A methionine on a short helix marks this site on a bacterial STAS/SEC14 domain-containing protein. Valine, isoleucine and arginine share the helix, and loops lie alongside.

Target sequence: MEKITIIDNEFVTMWYYPDKKIIHHLFHQFLYGQAFRDTLNAGLDIFKKYDAHKWLSDDRHNAALPKEDVDWAQTNWFPRVMNAGWKFWAVVMPEQVIGQMNMKRFVKNYSEQGLIVQVFGDAEAALTWLQSQ

Starting binder, a 65-residue minibinder: MTIEELLARFPTEEQRRKVARIIAMLRELGFSDEEIRDALREMLRKGPEKSVEFVLRELEQAEAQ

A model of the two together, with the target as the first chain:
Amino acid sequence: MEKITIIDNEFVTMWYYPDKKIIHHLFHQFLYGQAFRDTLNAGLDIFKKYDAHKWLSDDRHNAALPKEDVDWAQTNWFPRVMNAGWKFWAVVMPEQVIGQMNMKRFVKNYSEQGLIVQVFGDAEAALTWLQSQ
Amino acid sequence: MTIEELLARFPTEEQRRKVARIIAMLRELGFSDEEIRDALREMLRKGPEKSVEFVLRELEQAEAQ
């Protein structure tokens, strides 16, 4: 698939795939605070711009977010992406235990709100699933 | 398995003390007993010596923020 690079630095790479309107982020190392929030907000801007419905989170190298970032994601970012039409969430889980715990809570909460969520062992499988949706 | 049964599966007294600390910190963060049991099972699966140290570091990093 063609892809457009939105962000590319030592902490995160983010792509947009115009053919299937997929946002895809890959954390290369632990990202938190304003930089984490700026990354997620940049993806949301693309989500709105192109009327996208699909997001791939590759969080393998992320870890336990500070409480403030978790609260911000829960009360600010997730509701805004849901309002923008989010339908499909593919997740590659964090490798670290506490990161997994945090992500599982988000997955459970937003699955219960109707988001179609699937967990994968690698980004290729996750992307293939999103393409078929 | 109960949290106490899972805690007992860690091989050394030092590890069990550290895991007891981890459990207390996870409760302070509002994690349920089922979530904590899942975390303990994962730590045992990954290898108790390495996983205990990694999880303490994760929790200390999150707390320092």

All structures and binding changes here are computed, not measured. Mutations always refer to the binder, and each variant builds on, and is compared with, the best design so far.

## Position 42

Does the binder attach better after E42T? No, predicted binding is about as before. Glutamate and the shorter threonine both only graze target V97 and Q100, so there seems little to lose.

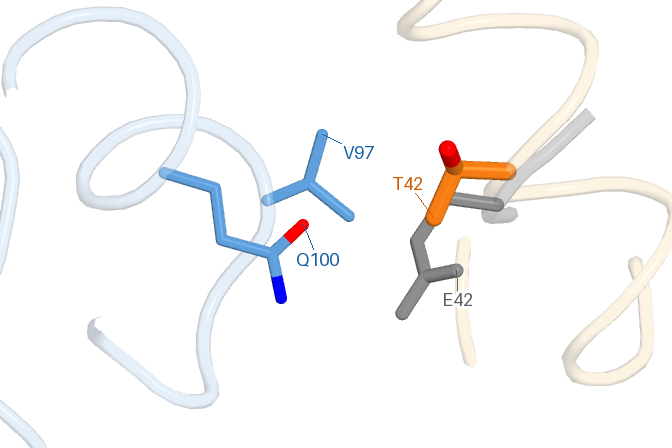
E42T beside target V97 and Q100, with the old side chain gray, the new one orange and target residues blue. The close-ups each come from a single predicted structure, whose polar contacts are dashed; the description keeps to bonds found in a majority of the models.

## Positions 36 and 58

What is the predicted effect of I36L/E58K? Decline. I36 only brushes target M101, but E58 lies against target Q96 and I98 and hydrogen-bonds to the backbone of I98 and G99. The variant cannot be placed reliably. Lysine cannot accept hydrogen bonds from backbone NH groups, a plausible cause, though I36L may contribute.

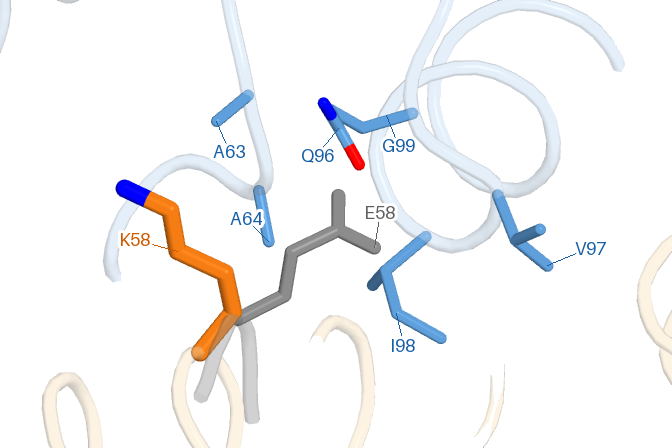
E58K overlaid on the earlier pose, near target Q96, I98 and G99.

## Position 39

Is A39I bad news for binding? Yes, modelled binding suffers. A39, on the binder's third helix, rests against target M101. With isoleucine the fit becomes uncertain, suggesting too little room for a branched side chain.

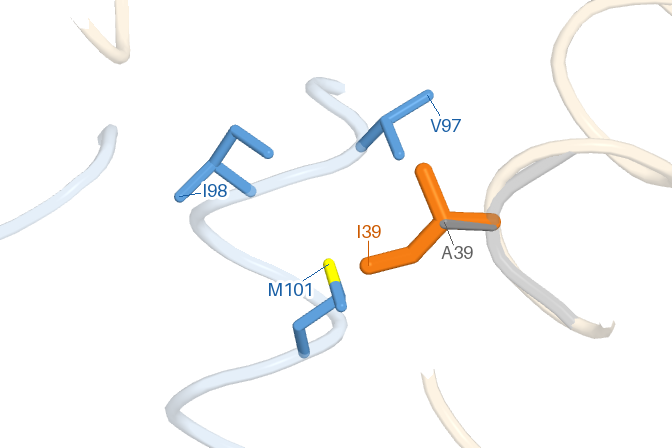
A39I overlaid on the earlier pose, near target V97, I98 and M101.

## Positions 31 and 58

Does F31M/E58Q bind less well than the best design so far? Yes, it is predicted to, and no dependable pose emerges. Methionine replaces the loop's aromatic ring against target M101 and R105, while glutamine removes the charge beside the backbone of target I98 and G99. Either could be responsible.

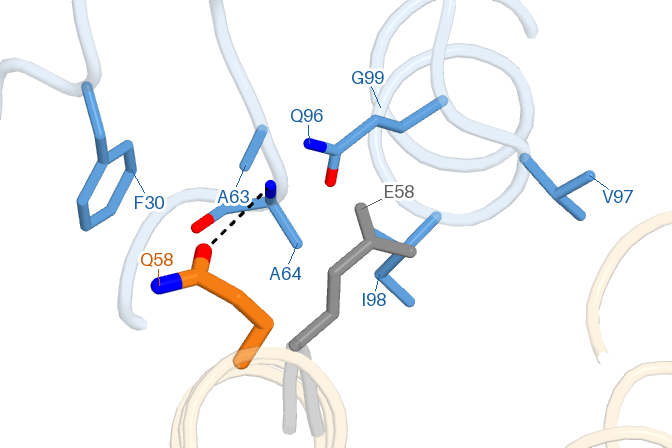
E58Q near target Q96, I98 and G99.

## Positions 42 and 46

What happens to binding with E42Q/K46R? Predicted binding is roughly unchanged. Q42 meets target V97 and hydrogen-bonds to Q100. R46 keeps lysine's bond to the target E95 backbone and also reaches V97, while binder A62 settles against target A64. The extra contacts bring no evident benefit.

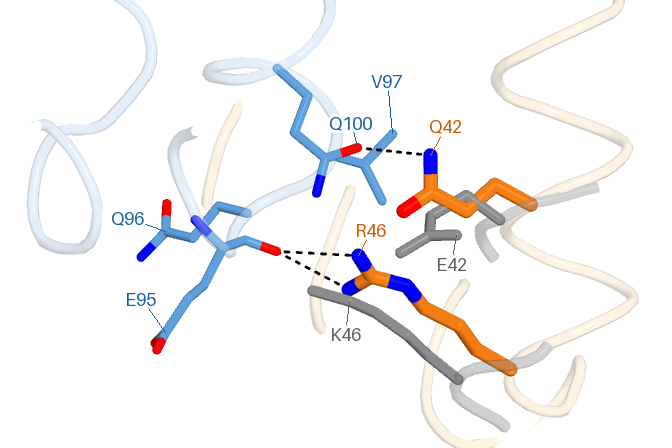
E42Q/K46R near target E95, V97 and Q100.

## Positions 55 and 58

Which way does V55I/E58Y shift affinity? Downward, by prediction, with no clear binding arrangement. V55, on the fourth helix, nestles against target V97 and I98. Isoleucine may crowd them, and tyrosine probably cannot reproduce the backbone bonds of E58.

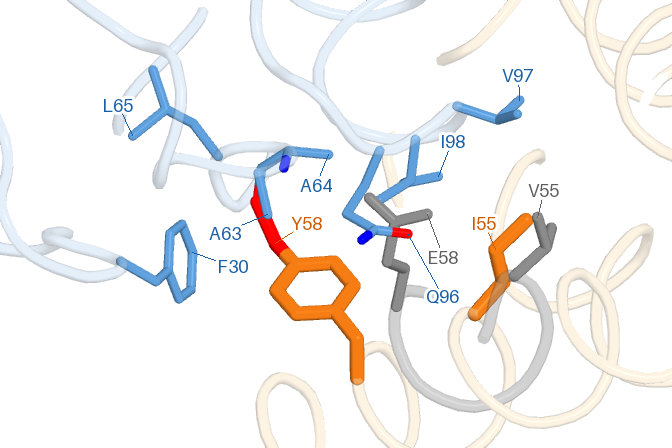
V55I/E58Y near target Q96, V97 and I98.

## Position 46

Does K46Q help the binder attach? Yes, it is predicted to attach better, and the mutation is kept. Glutamine hydrogen-bonds to the target E95 backbone just as lysine does, so that contact does not explain the gain. A shorter, neutral donor may simply cost less to hold in place.

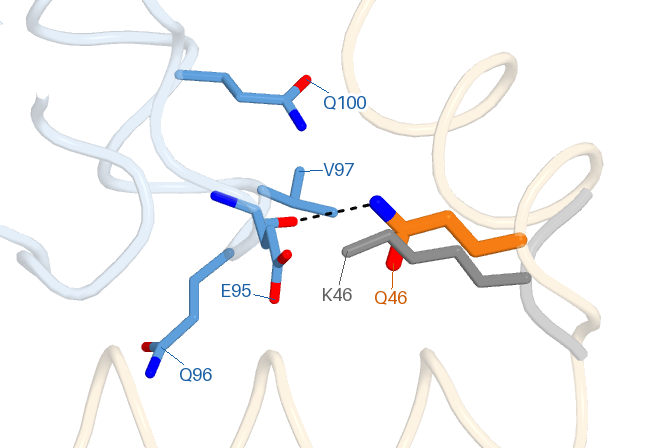
K46Q near target E95, Q96, V97 and Q100.

## Position 62

What verdict describes the predicted effect of A62S? None. Alanine skims target A64, and serine skims the loop from A64 to K67, apparently too lightly to matter.

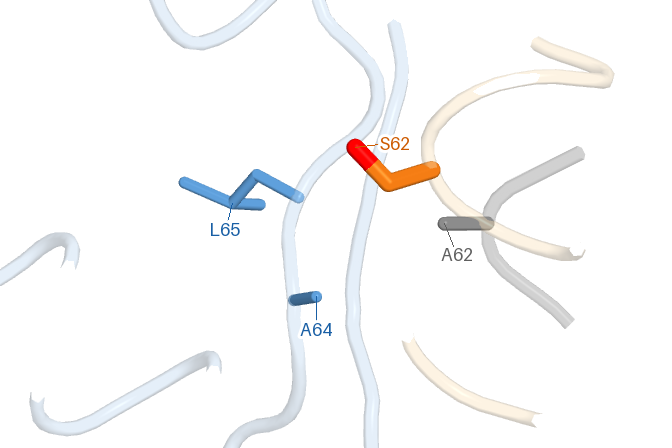
A62S beside target A64 and L65.

## Positions 42 and 65

Does E42Q/Q65V spell trouble? Yes, computed binding suffers. Q42 trades packing against target Q100 for a hydrogen bond to it and contact with V97, and V65 retains glutamine's contacts with target Y32 and P66. However, binder M43 loses target V97 and binder Q46 loses its bond to E95, which may explain the drop.

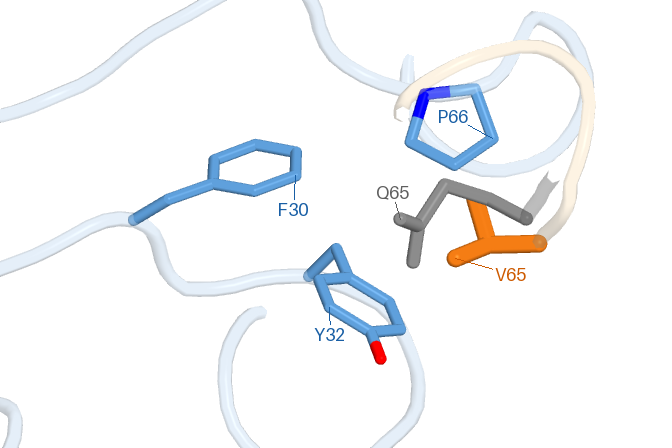
Q65V near target F30, Y32 and P66.

## Positions 39 and 58

Is A39S/E58Y a weaker binder than the best design so far? Yes, far weaker by prediction, and its placement is unreliable. Serine puts a polar group against the greasy target M101. Tyrosine removes the carboxylate that now bonds to the backbone of target V97, I98 and G99. Both may hurt.

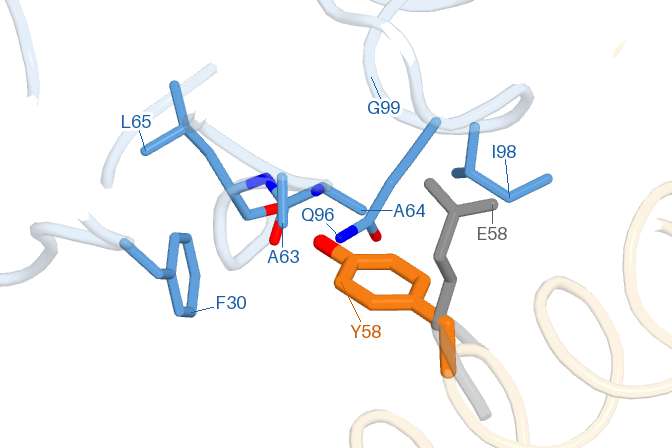
E58Y overlaid on the earlier pose, near target Q96, I98 and G99.

## Positions 58 and 65

What does E58S/Q65Y do to binding? Modelled binding gets weaker. Serine, seemingly too short, makes none of glutamate's backbone bonds, and binder V55 loses target I98. Y65 adds target G33 to its Y32 and P66 contacts, and binder E42 gains target V97, but these apparently cannot compensate.

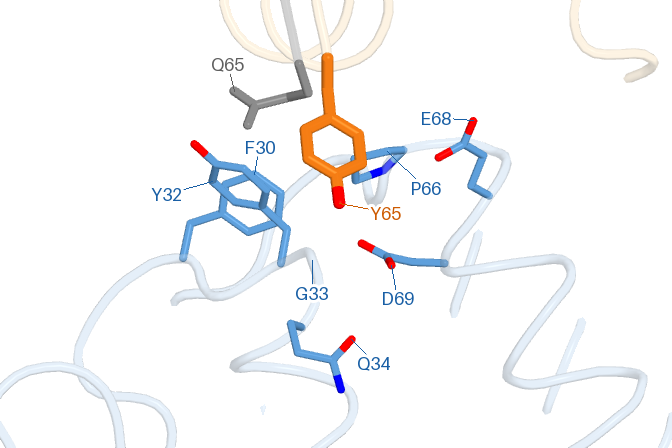
Q65Y near target Y32, G33 and P66.

## Position 31

Where does F31L send affinity? Sharply downward in the prediction, with no trustworthy pose. Leucine is still hydrophobic, so the loss suggests that target M101 and R105 need phenylalanine's broad, flat ring.

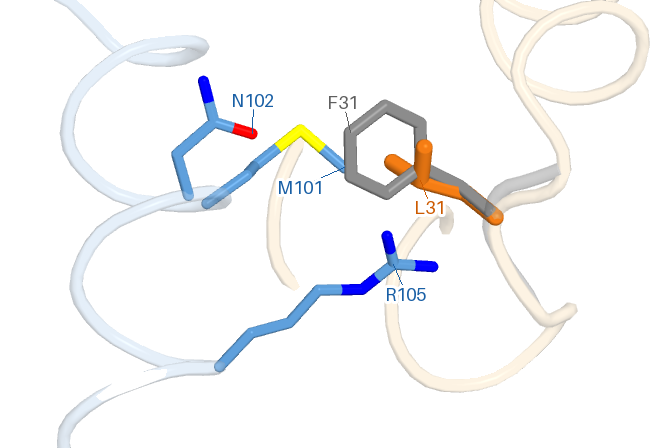
F31L overlaid on the earlier pose, near target M101, N102 and R105.

## Positions 26 and 46

Is attachment better after L26A/Q46D? No, it is predicted to be much poorer, and the pose is unresolved. Alanine shrinks the second helix's contact with target M101. Aspartate cannot donate glutamine's hydrogen bond to the target E95 backbone and brings a like charge near that residue. Their shares cannot be separated.

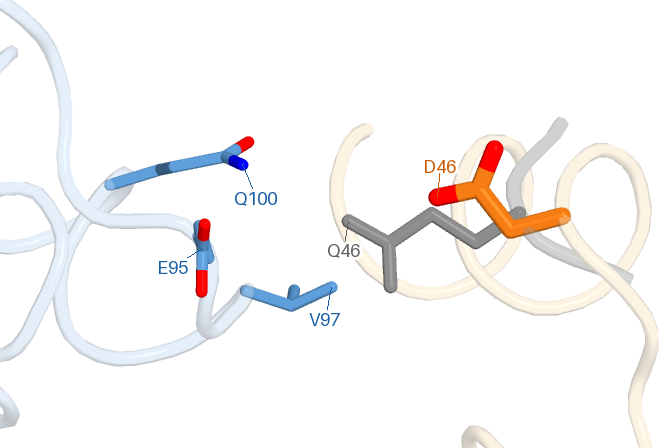
Q46D near target E95, V97 and Q100.

## Position 35

How does E35M affect predicted binding? Decline, and a steep one. E35 lies along target R105 and forms a salt bridge with it. Methionine has the length but no charge, and the binder's position becomes uncertain, pointing to the charge pair as an anchor.

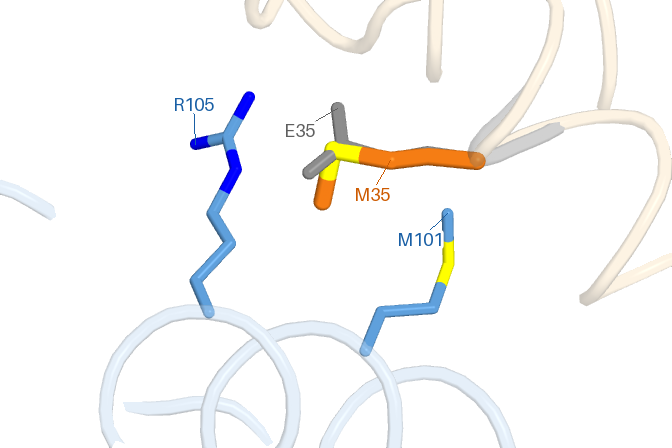
E35M overlaid on the earlier pose, near target M101 and R105.

## Positions 61 and 62

Is Q61R/A62L bad for binding? No, predicted binding rises greatly, and both mutations are kept. Q61 has no lasting target contact, whereas R61 lies against target F30 and hydrogen-bonds to the A64 backbone. L62 presses on target A64, which alanine only skims. Although binder Q65 loses target Y32, the longer pair seems to extend the fourth helix's hold onto the target's loops.

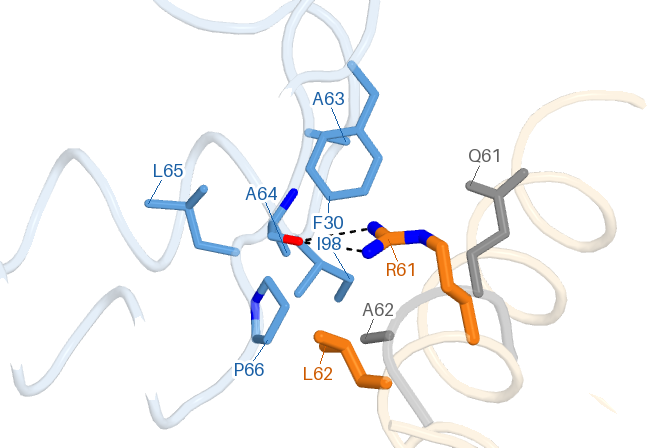
Q61R/A62L near target F30, A64 and P66.

## Positions 35 and 58

Does E35D/E58L bind less well than the best design so far? Yes, far less well by prediction, without a convincing pose. Aspartate keeps the charge but may fall short of target R105, and leucine's side chain cannot hydrogen-bond to the backbone of target V97 to G99. Either loss could suffice.

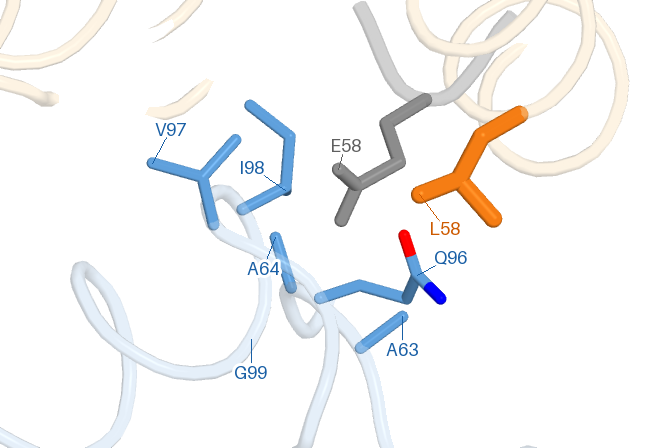
E58L near target Q96, V97, I98 and G99.

## Positions 29 and 37

What becomes of binding with L29S/R37E? It is predicted to improve, and both mutations are kept. Neither position holds a steady target contact before or after, although binder E35 regains packing against target R105. The effect is presumably indirect, and its cause is unclear.

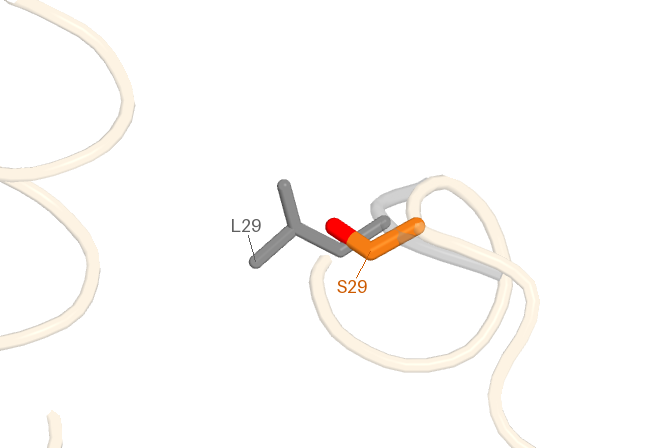
L29S, with no target residue close enough to draw.

## Positions 3 and 50

In which direction does I3V/K50V move affinity? Neither, as predicted affinity is about the same. These positions, on the first and fourth helices, make no regular target contact in either form. Binder E58 loses a bond to the target A64 backbone without apparent cost.

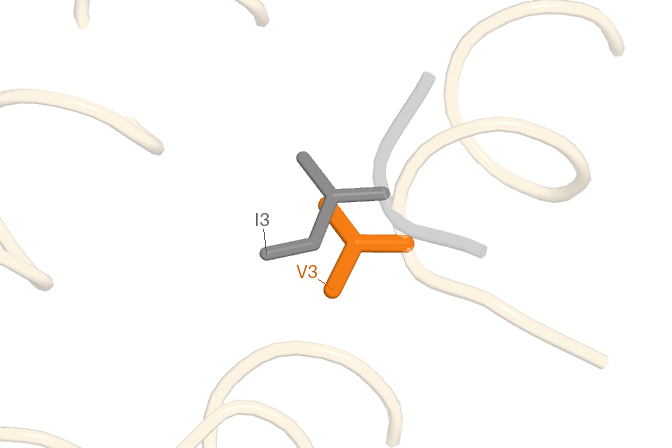
I3V, with no target residue close enough to draw.

## What the target asks of a binder

The best design overall carries L29S/R37E/K46Q/Q61R/A62L. It is predicted to bind far better than the start, with a confidently modelled interface.

Final sequence: MTIEELLARFPTEEQRRKVARIIAMLRESGFSDEEIEDALREMLRQGPEKSVEFVLRELERLEAQ

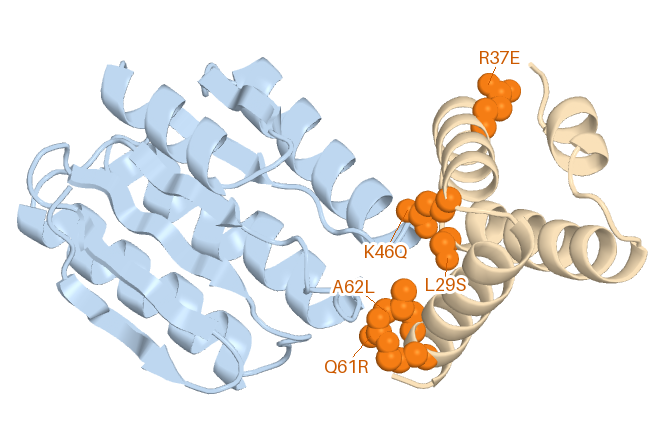
The final complex, with the target pale blue, the binder pale orange and side chains that differ from the start as orange spheres.

The predictions favor a close nonpolar fit around the target's helix. Binder L26, F31 and A39 surround target M101, with an aromatic ring preferred at 31 and a small side chain at 39. Binder M43, V55 and L59 cover target V97 and I98.

Polar anchors flank this patch. Target R105 takes a salt bridge from binder E35 and a hydrogen bond from the backbone of binder G30. Binder Q46 bonds to the target E95 backbone, where glutamine is favored over lysine. Binder E58 bonds to the backbone around target I98, and every variant replacing it fares worse, though each also carries a second mutation. Toward target F30 and A64, the predictions favor the long R61 and L62 as a pair.

They argue against a smaller nonaromatic residue at 31, bulk at 39, and giving up either anchoring glutamate. Added contacts alone, as with E42Q/K46R, do not ensure better predicted binding.